# Designing a minibinder against a Clp protease subunit

Our target is the ATP-dependent Clp protease proteolytic subunit from Planctomycetota.

Target sequence: MTIGDLLLENRIIFLDGVIHDGSANLIVMKLLYLQSENRHQDIHLYVNSPGGSVTATMAIYDTMQYLDCDVATYCVGLAASGGAILVAGGKKGKRHALPHAKMMIHQPFGEVGGQVSDIEIQAREILETREQLNHVLAQHTGQPLERIAADTDRDFYMSAEEAREYGLVDEVLAKEKSEEDPETNDSDS

Starting minibinder: MDISGLDIESMSYEELYDVTQEFFDENADSDDEKIQKLREVFEGLKELGKANVQSLQMILEMLQQ

Here is the predicted structure of the unmutated complex.
Amino acid sequence: MTIGDLLLENRIIFLDGVIHDGSANLIVMKLLYLQSENRHQDIHLYVNSPGGSVTATMAIYDTMQYLDCDVATYCVGLAASGGAILVAGGKKGKRHALPHAKMMIHQPFGEVGGQVSDIEIQAREILETREQLNHVLAQHTGQPLERIAADTDRDFYMSAEEAREYGLVDEVLAKEKSEEDPETNDSDS
Amino acid sequence: MDISGLDIESMSYEELYDVTQEFFDENADSDDEKIQKLREVFEGLKELGKANVQSLQMILEMLQQ
């Protein structure tokens, strides 16, 4: 039994690193499996990722929307690009960032090549994908689509609190330092 | 369908898909919880368009255990 199996017994999925087809397939299967175990308990998705493949990211995102289970999300370390999509795509009210986590949104430029007509087809697909991802962000943040489009035109980094204010997450999981916490009393949500 | 002897790593997508579908069709009324949970995973993968070589291999490997 791996540590991943133990985490899965507690309905915890950890996405660490670049998002690609292999890691996305595994996460999709874990999401579907956890729903098969209990359709009425939350799934907890922890994200520490710089992003990766858009199609792999969307496979995970679409699965999260497909499920009957709420998917609670937790940004740990960094959730950038596709990682930010997944955190923001969690159940509203159950999206979290740890205090020193960062989030970044932007749409990386794709690579195209071949004959001119092939380049035109590929460029159209990249632009349509960018538009789709901006729409997803607007939906989950409540920000106007024009603001999302402007902010994602370049790398837009946010602290945990800035991400909450932007609407990418609902809560920053931290206790205030002004009240001493002498023990390891942590609250999880 | 007897999946215990399959060489899963050598199978094509079409072979993986057909074997998996046939196994679950033949076991549709099974009371084995593992089989029914994996059937739900397989149906979810199909609906999401993610019943691919890797995911089908994983399902069959779990069924072989």
């Amino acid at each position: 039994m791996t540590i991943g199996d133990l985490l899965l017994e507690n309905r915890i999925i950890f996405l660490d690193g670049v998002i690609h087809d292999g890691s996305a397939n595994l996460i999709v299967m874990k999401l579907l499996y956890l729903q098969s175990e209990n359709r009425h308990q939350d799934i907890h998705l922890y994200v520490n990722s710089p992003g990766g493949s858009v199609t792999a990211t969307m496979a995970i995102y679409d699965t999260m929307q497909y499920l009957d289970c709420d998917v609670a999300t937790y940004c740990v370390g960094l959730a950038a690009s596709g990682g930010a999509i997944l955190v923001a795509g969690g159940k509203k009210g159950k999206r979290h960032a740890l205090p020193h986590a960062k989030m970044m949104i932007h749409q990386p430029f794709g690579e195209v090549g071949g004959q001119v007509s092939d380049i035109e087809i590929q460029a159209r697909e990249i632009l349509e994908t960018r538009e789709q991802l901006n729409h997803v962000l607007a939906q989950h943040t409540g920000q106007p689509l024009e603001r999302i489009a402007a902010d994602t035109d370049r790398d837009f980094y946010m602290s945990a609190e800035e991400a909450r204010e932007y609407g990418l997450v609902d809560e920053v999981l931290a206790k205030e330092k002004s009240e001493e916490d002498p023990e390891t009393n942590d609250s999880d949500s | 369908m007897d999946i215990s002897g399959l060489d899963i790593e050598s199978m094509s997508y079409e072979e993986l898909y057909d074997v998996t579908q046939e196994f679950f069709d033949e076991n549709a009324d099974s009371d084995d919880e593992k089989i029914q949970k994996l059937r739900e995973v397989f149906e979810g993968l199909k609906e999401l368009g993610k019943a691919n070589v890797q995911s089908l291999q994983m399902i069959l490997e779990m069924l072989q255990q």

Every structure and every effect on binding that we discuss is a computed prediction, and none has been measured in an experiment.

## Round 1: Tyr17Phe

We begin in the binder's first helix, where Tyr17 has no steady contact with the target. The mutation Tyr17Phe removes its hydroxyl and keeps the aromatic ring.

Predicted affinity stays about the same. Phenylalanine makes no steady contact either, so the target probably has little way of sensing the difference. The starting design remains our parent sequence, the best so far and the one we mutate next.

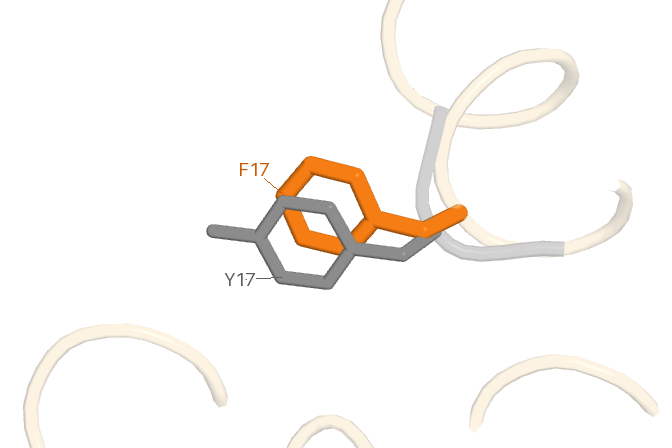
Tyr17Phe, with the old side chain in gray and the new one in orange; target residues would be blue, but none is close enough to be drawn. Throughout, dashed lines are the polar contacts of just the one model drawn; the discussion ignores those that don't recur across predictions.

## Round 2: Glu47Asp

Now move to the binder's second helix. Glu47 lies against the target's Tyr66 and forms a hydrogen bond with it. Glu47Asp keeps the negative charge and shortens the side chain by one carbon.

The modelled interface improves. Aspartate has the same hydrogen bond and packs on the same tyrosine, so the contacts alone don't explain the gain. Perhaps a shorter side chain gives up less freedom when it is held in place. We carry Asp47 forward in the parent sequence.

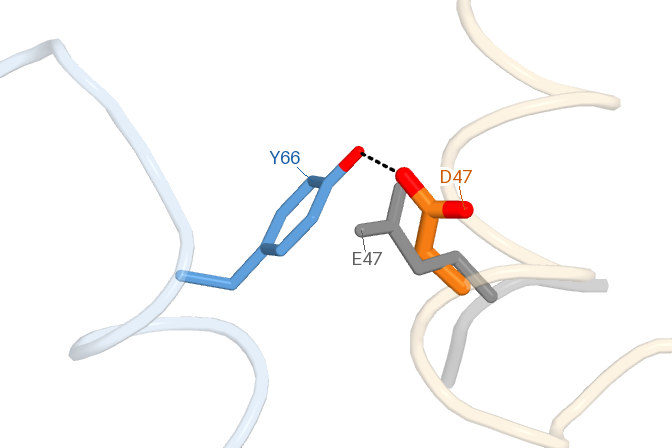
Glu47Asp on the binder, shown with the target's Tyr66.

## Round 3: Leu48Arg

Next door, the binder's Leu48 rests against Asp62, Thr63 and Tyr66 of the target. Leu48Arg offers that patch, which includes an acid, a long and positively charged side chain.

Predicted affinity decreases sharply. The variant has no reliable bound arrangement, so we have no new contacts to inspect. You might have pictured a salt bridge to Asp62, but a likely reading is that this site suits a compact hydrophobic group, and that burying a charge here costs too much. Leu48 stays.

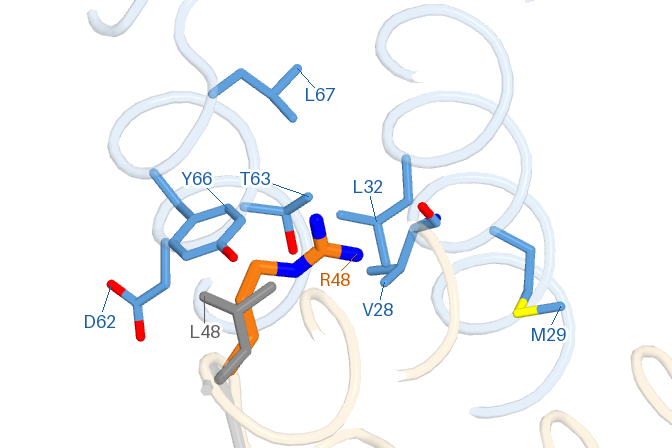
Leu48Arg laid onto the parent's pose, among target residues that include Leu32, Asp62, Thr63 and Tyr66.

## Round 4: Lys37Leu + Gly44Met

Here we have two mutations in the second helix, Lys37Leu + Gly44Met. The binder's Lys37 packs against the target's Ser36 and Glu37 and forms a salt bridge with that glutamate. The binder's Gly44 only grazes the target's Leu32 and Tyr66.

The modelled interface deteriorates badly, and the binder can no longer be placed with confidence. Leucine cannot make the salt bridge, and methionine may need more room than glycine leaves. Either could be responsible, and this pair can't tell us which. We keep neither.

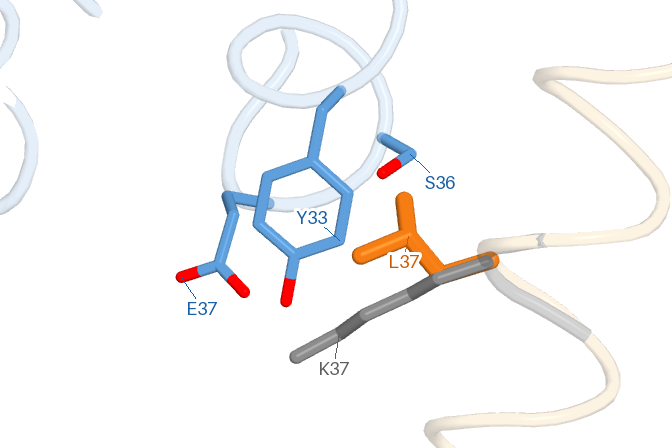
Lys37Leu laid onto the parent's pose, beside the target's Tyr33, Ser36 and Glu37.

## Round 5: Leu48Ile + Ser55Ile

Leu48Ile + Ser55Ile puts isoleucine at two binder positions. Leu48, as we saw, sits on the target's Asp62, Thr63 and Tyr66. Ser55, in the third helix, touches the target's Met29.

We get a large decrease in predicted affinity, with no trustworthy pose. Isoleucine weighs the same as leucine, but it branches closer to the backbone and may fill the site at 48 poorly. At 55 it is considerably bulkier than serine. Since both changes came together, we can't assign the blame, and the parent sequence stands.

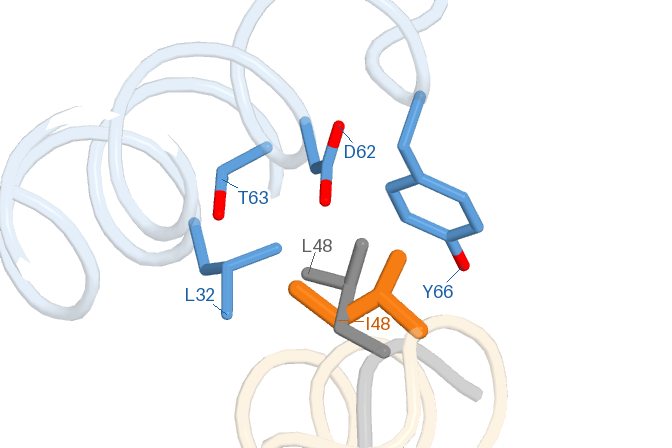
Leu48Ile, shown with Leu32, Asp62, Thr63 and Tyr66 of the target.

## Round 6: Leu45Arg

Consider Leu45, in the binder's second helix, which packs against the target's Met29 and Leu32. Leu45Arg replaces it with a charged residue.

With this single mutation the modelled interface deteriorates severely, and no convincing complex emerges. Both of the old partners are hydrophobic, and neither can compensate a charge that has been pulled out of water. That is probably why arginine fares so poorly. We hold on to Leu45.

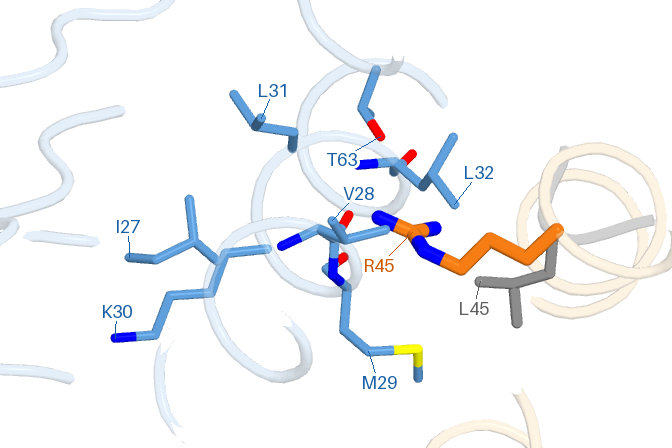
Leu45Arg laid onto the parent's pose, with target residues including Val28, Met29, Leu32 and Thr63.

## Round 7: Lys37His + Glu43Pro

This round is Lys37His + Glu43Pro, both in the binder's second helix. Lys37 touches the target's Ser36 and pairs with its Glu37, while Glu43 just brushes the target's Tyr66.

Predicted affinity decreases steeply, and the binder's position becomes uncertain. Histidine is shorter than lysine and mostly uncharged at neutral pH, so it is a poor substitute in a salt bridge. Proline lacks the backbone hydrogen that a helix needs, and could distort the very helix that carries much of the interface. Both explanations are plausible, and neither is tested alone. The pair is dropped.

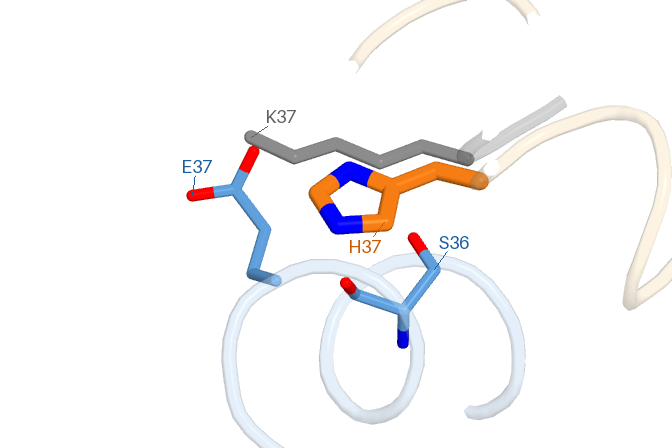
Lys37His laid onto the parent's pose, next to the target's Ser36 and Glu37.

## Round 8: Ser55Thr

Let's return to the binder's Ser55 and its contact with the target's Met29. Ser55Thr keeps the hydroxyl and adds a methyl group.

This time predicted affinity increases. Threonine packs against the target's Asn25 as well as Met29. Nearby, the binder's Gln54 recovers a hydrogen bond to the backbone of the target's Gly22, a bond also seen in the starting design. The methyl seems to fill a small gap, while the hydroxyl remains suited to a partly polar neighbourhood. Thr55 joins the parent sequence.

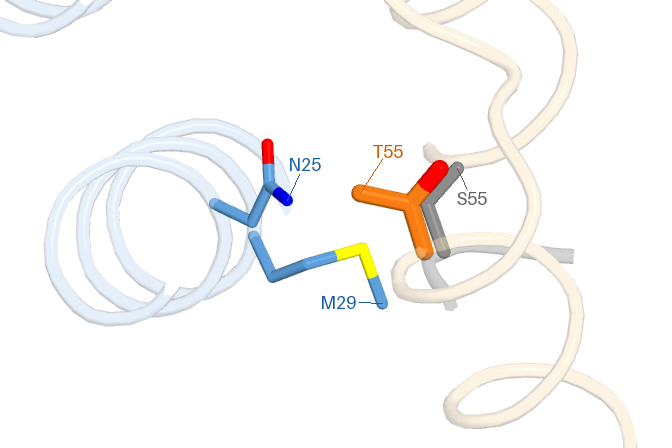
Ser55Thr on the binder, with the target's Asn25 and Met29.

## Round 9: Gly44Tyr

The binder's Gly44 makes only glancing contact with the target's Leu32 and Tyr66. Gly44Tyr, on its own, puts an aromatic ring where there is no side chain at all.

The result is a major deterioration of the modelled interface, leaving no dependable pose. Light contact from a glycine need not mean there is a cavity to fill. The helix may lie so close to the target here that a ring pushes the two apart. That would also fit round 4, although methionine was not isolated there. We keep glycine.

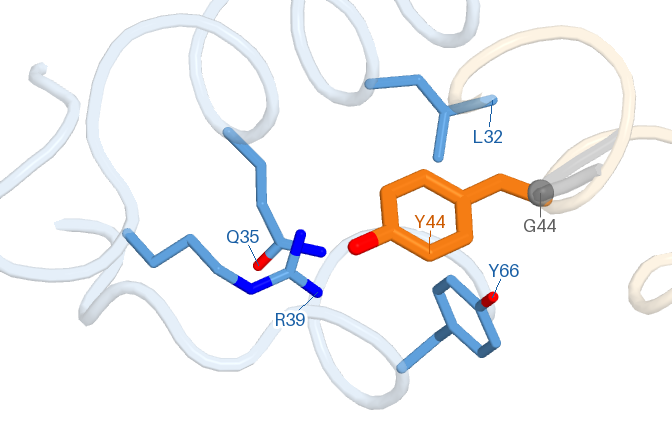
Gly44Tyr laid onto the parent's pose, near the target's Leu32, Gln35, Arg39 and Tyr66.

## Round 10: Ile59Val

In the binder's third helix, Ile59 scarcely reaches the target's Met29. Ile59Val trims one carbon from it and preserves the branch near the backbone.

The modelled interface improves. Notice that valine, although smaller, now packs properly against Met29. One interpretation is that the trimmed side chain lets this helix settle more comfortably on the methionine. Val59 goes into the parent sequence.

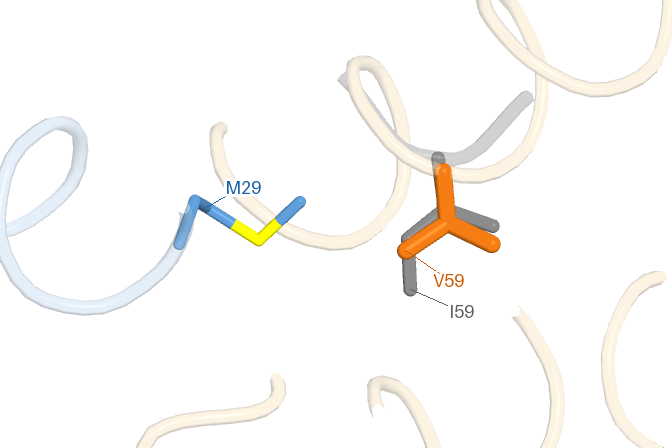
Ile59Val on the binder, facing the target's Met29.

## Round 11: Thr55Tyr

The binder's Thr55 sits against Asn25 and Met29 of the target. Thr55Tyr retains a hydroxyl but carries it at the end of an aromatic ring.

Predicted affinity decreases by a wide margin, and we lose any confident picture of the complex. Put the variants at 55 together: serine is accommodated, threonine does better, and tyrosine does far worse. This suggests a small space, which would also fit the isoleucine result in round 5, though that one remains ambiguous. Threonine stays.

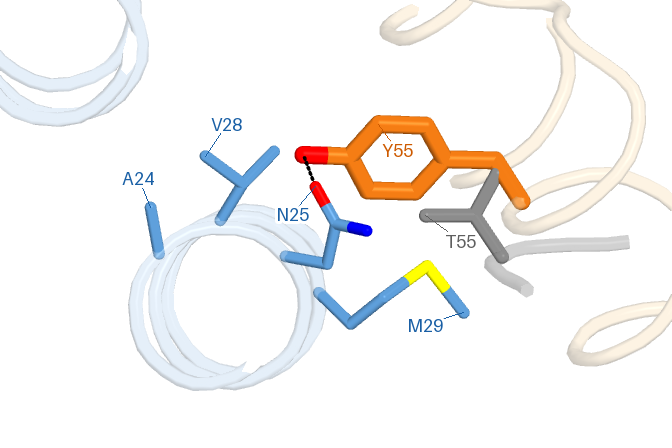
Thr55Tyr, shown with the target's Ala24, Asn25, Val28 and Met29.

## Round 12: Gly44Ser

Back to the binder's Gly44, lightly touching the target's Leu32 and Tyr66. The mutation is Gly44Ser, which adds a small polar side chain.

The modelled interface is essentially unchanged in quality. Serine packs on both target residues and forms a hydrogen bond to Tyr66, but the binder's Val59 loses its packing on the target's Met29. The gain and the loss may cancel, which is a good reason to look beyond the mutated residue. The parent sequence keeps Gly44.

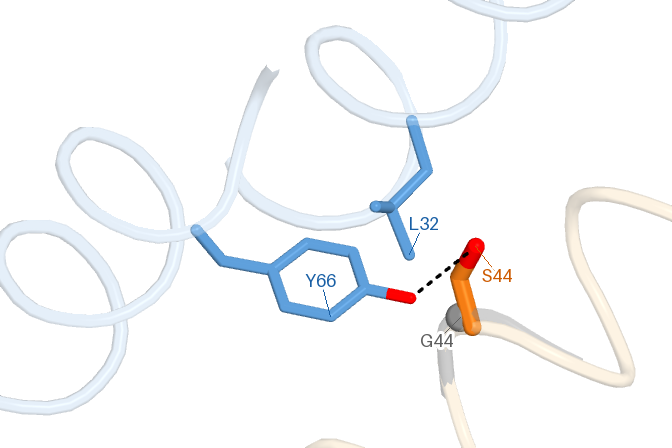
Gly44Ser on the binder, with the target's Leu32 and Tyr66.

## Round 13: Ile8Val

Ile8 lies in a loop near the start of the binder and has no lasting contact with the target. Ile8Val shortens it by a carbon.

There is no appreciable change in predicted affinity. Valine stays clear of the target too. This is the same substitution we saw at position 59, but here it has no target surface to fit, which probably accounts for the difference. We continue with Ile8.

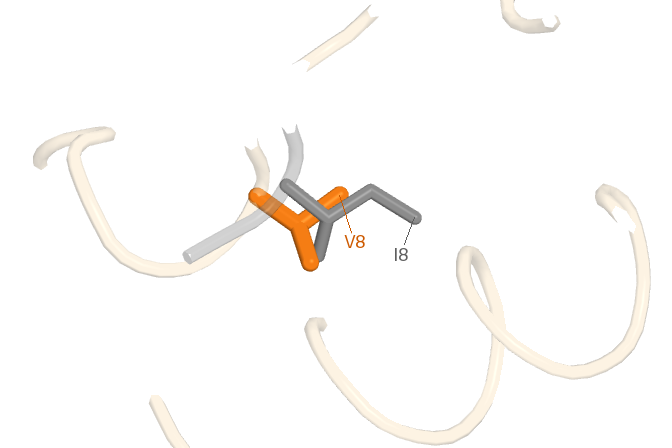
Ile8Val, with no target residue near enough to be drawn.

## Round 14: Glu40Leu + Gln54His

Glu40Leu + Gln54His changes two polar residues of the binder. Glu40, in the second helix, packs on the target's Ser36 and forms a salt bridge with its Arg39. Gln54, in the third helix, packs on the target's Asn25 and makes hydrogen bonds to that residue and to the backbone of Gly22.

The modelled interface deteriorates. Leucine still touches Ser36, but the salt bridge is gone. Histidine keeps the hydrogen bond to Asn25 and packs on both Asn25 and Gly22, yet loses the backbone bond. The binder's Met58 also gains a contact with Asn25. The added packing apparently doesn't repay the lost polar interactions, though we can't divide the cost between the mutations. Neither is retained.

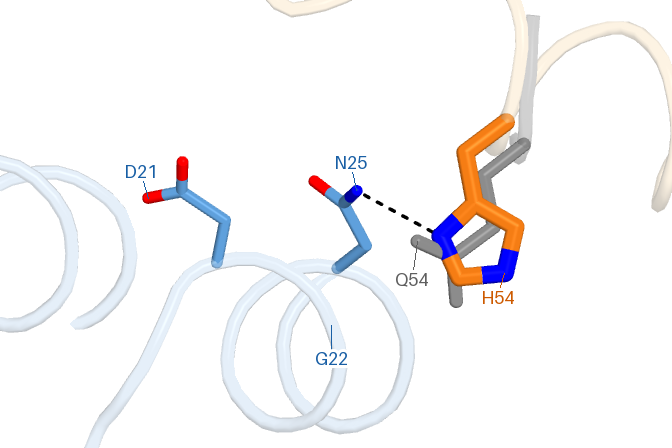
Gln54His, shown with Asp21, Gly22 and Asn25 of the target.

## Round 15: Ile3Val + Lys50Leu

Both mutations in Ile3Val + Lys50Leu fall in binder loops. Ile3 has no steady contact with the target. Lys50, between the second and third helices, packs against the target's Ala59.

Predicted affinity increases. Val3 remains out of contact, while Leu50 packs on the target's Val28 as well as Ala59, and the binder's Met58 picks up a contact with the target's Asn25. Valine and alanine offer a nonpolar surface that should suit leucine better than lysine. That makes position 50 the likelier source of the gain, but without the single mutations, the credit belongs to the pair. Both enter the parent sequence.

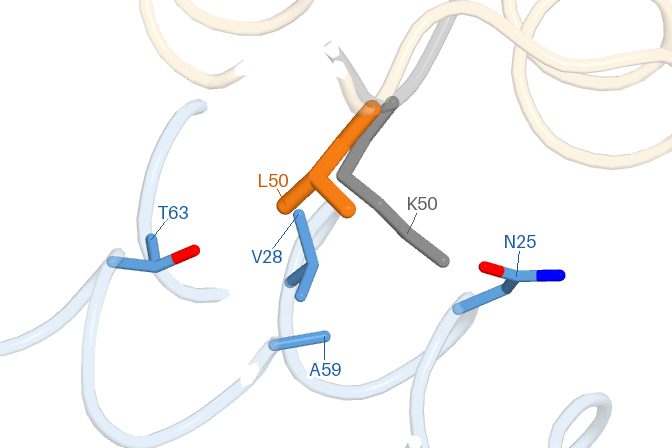
Lys50Leu, shown with the target's Asn25, Val28, Ala59 and Thr63.

## Round 16: Gly44Gln

Gly44Gln places a longer, flexible, polar side chain where the binder's glycine skims the target's Leu32 and Tyr66.

Predicted affinity decreases. Glutamine packs on both residues and forms a hydrogen bond with the target's Gln35, but the binder's Leu48 loses contact with the target's Asp62. Size seems to be the issue at 44: serine is tolerated, glutamine costs something, and tyrosine costs a great deal. The larger side chains may displace their neighbours from the target. We stay with Gly44.

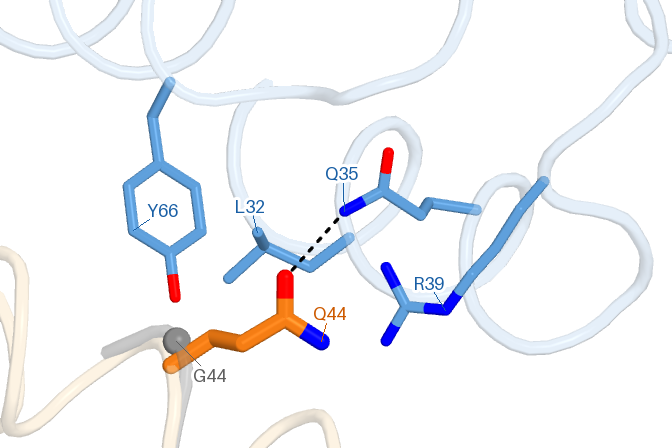
Gly44Gln, with Leu32, Gln35, Arg39 and Tyr66 of the target.

## What this target asks of a binder

The best design overall is the one from round 15, carrying Ile3Val + Glu47Asp + Lys50Leu + Ser55Thr + Ile59Val. Its predicted affinity is far higher than that of the starting design, and its interface is modelled with confidence.

Final minibinder: MDVSGLDIESMSYEELYDVTQEFFDENADSDDEKIQKLREVFEGLKDLGLANVQTLQMVLEMLQQ

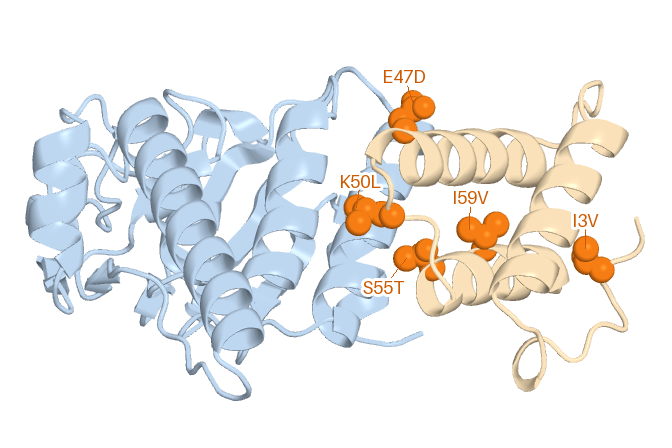
The final complex, with the target in pale blue, the binder in pale orange and the side chains that differ from the start as orange spheres.

So what do the predictions favor? At the centre, they favor hydrophobic side chains from the binder's second helix. Val41 and Leu45 cover the target's Met29 and Leu32, and Leu48 spans its Leu32, Asp62, Thr63 and Tyr66. Leu50 extends that cover to the target's Val28 and Ala59. The binder's Leu38 and Met62 rest on the target's Tyr33, and Met58 on its Asn25 and Met29, although none of those three was varied.

Around the target's Met29, the predictions favor a close fit from modest side chains: threonine at binder position 55 and valine at 59. Position 44 does best with glycine or serine.

At the edges, they favor matched polar partners. The binder's Asp47 forms a hydrogen bond with the target's Tyr66, and its Asn52 and Gln54 do so with the target's Asn25. Binder residues Lys37 and Glu40 pair with the target's Glu37 and Arg39, respectively. Those salt bridges look worth keeping, with the caution that we only changed them in double mutants.

Finally, the predictions argue against arginine at binder positions 45 and 48, against bulk at 44 and 55, and, more tentatively, against proline within the second helix. Conservative changes at 8 and 17, away from the target, make little difference to the modelled interface.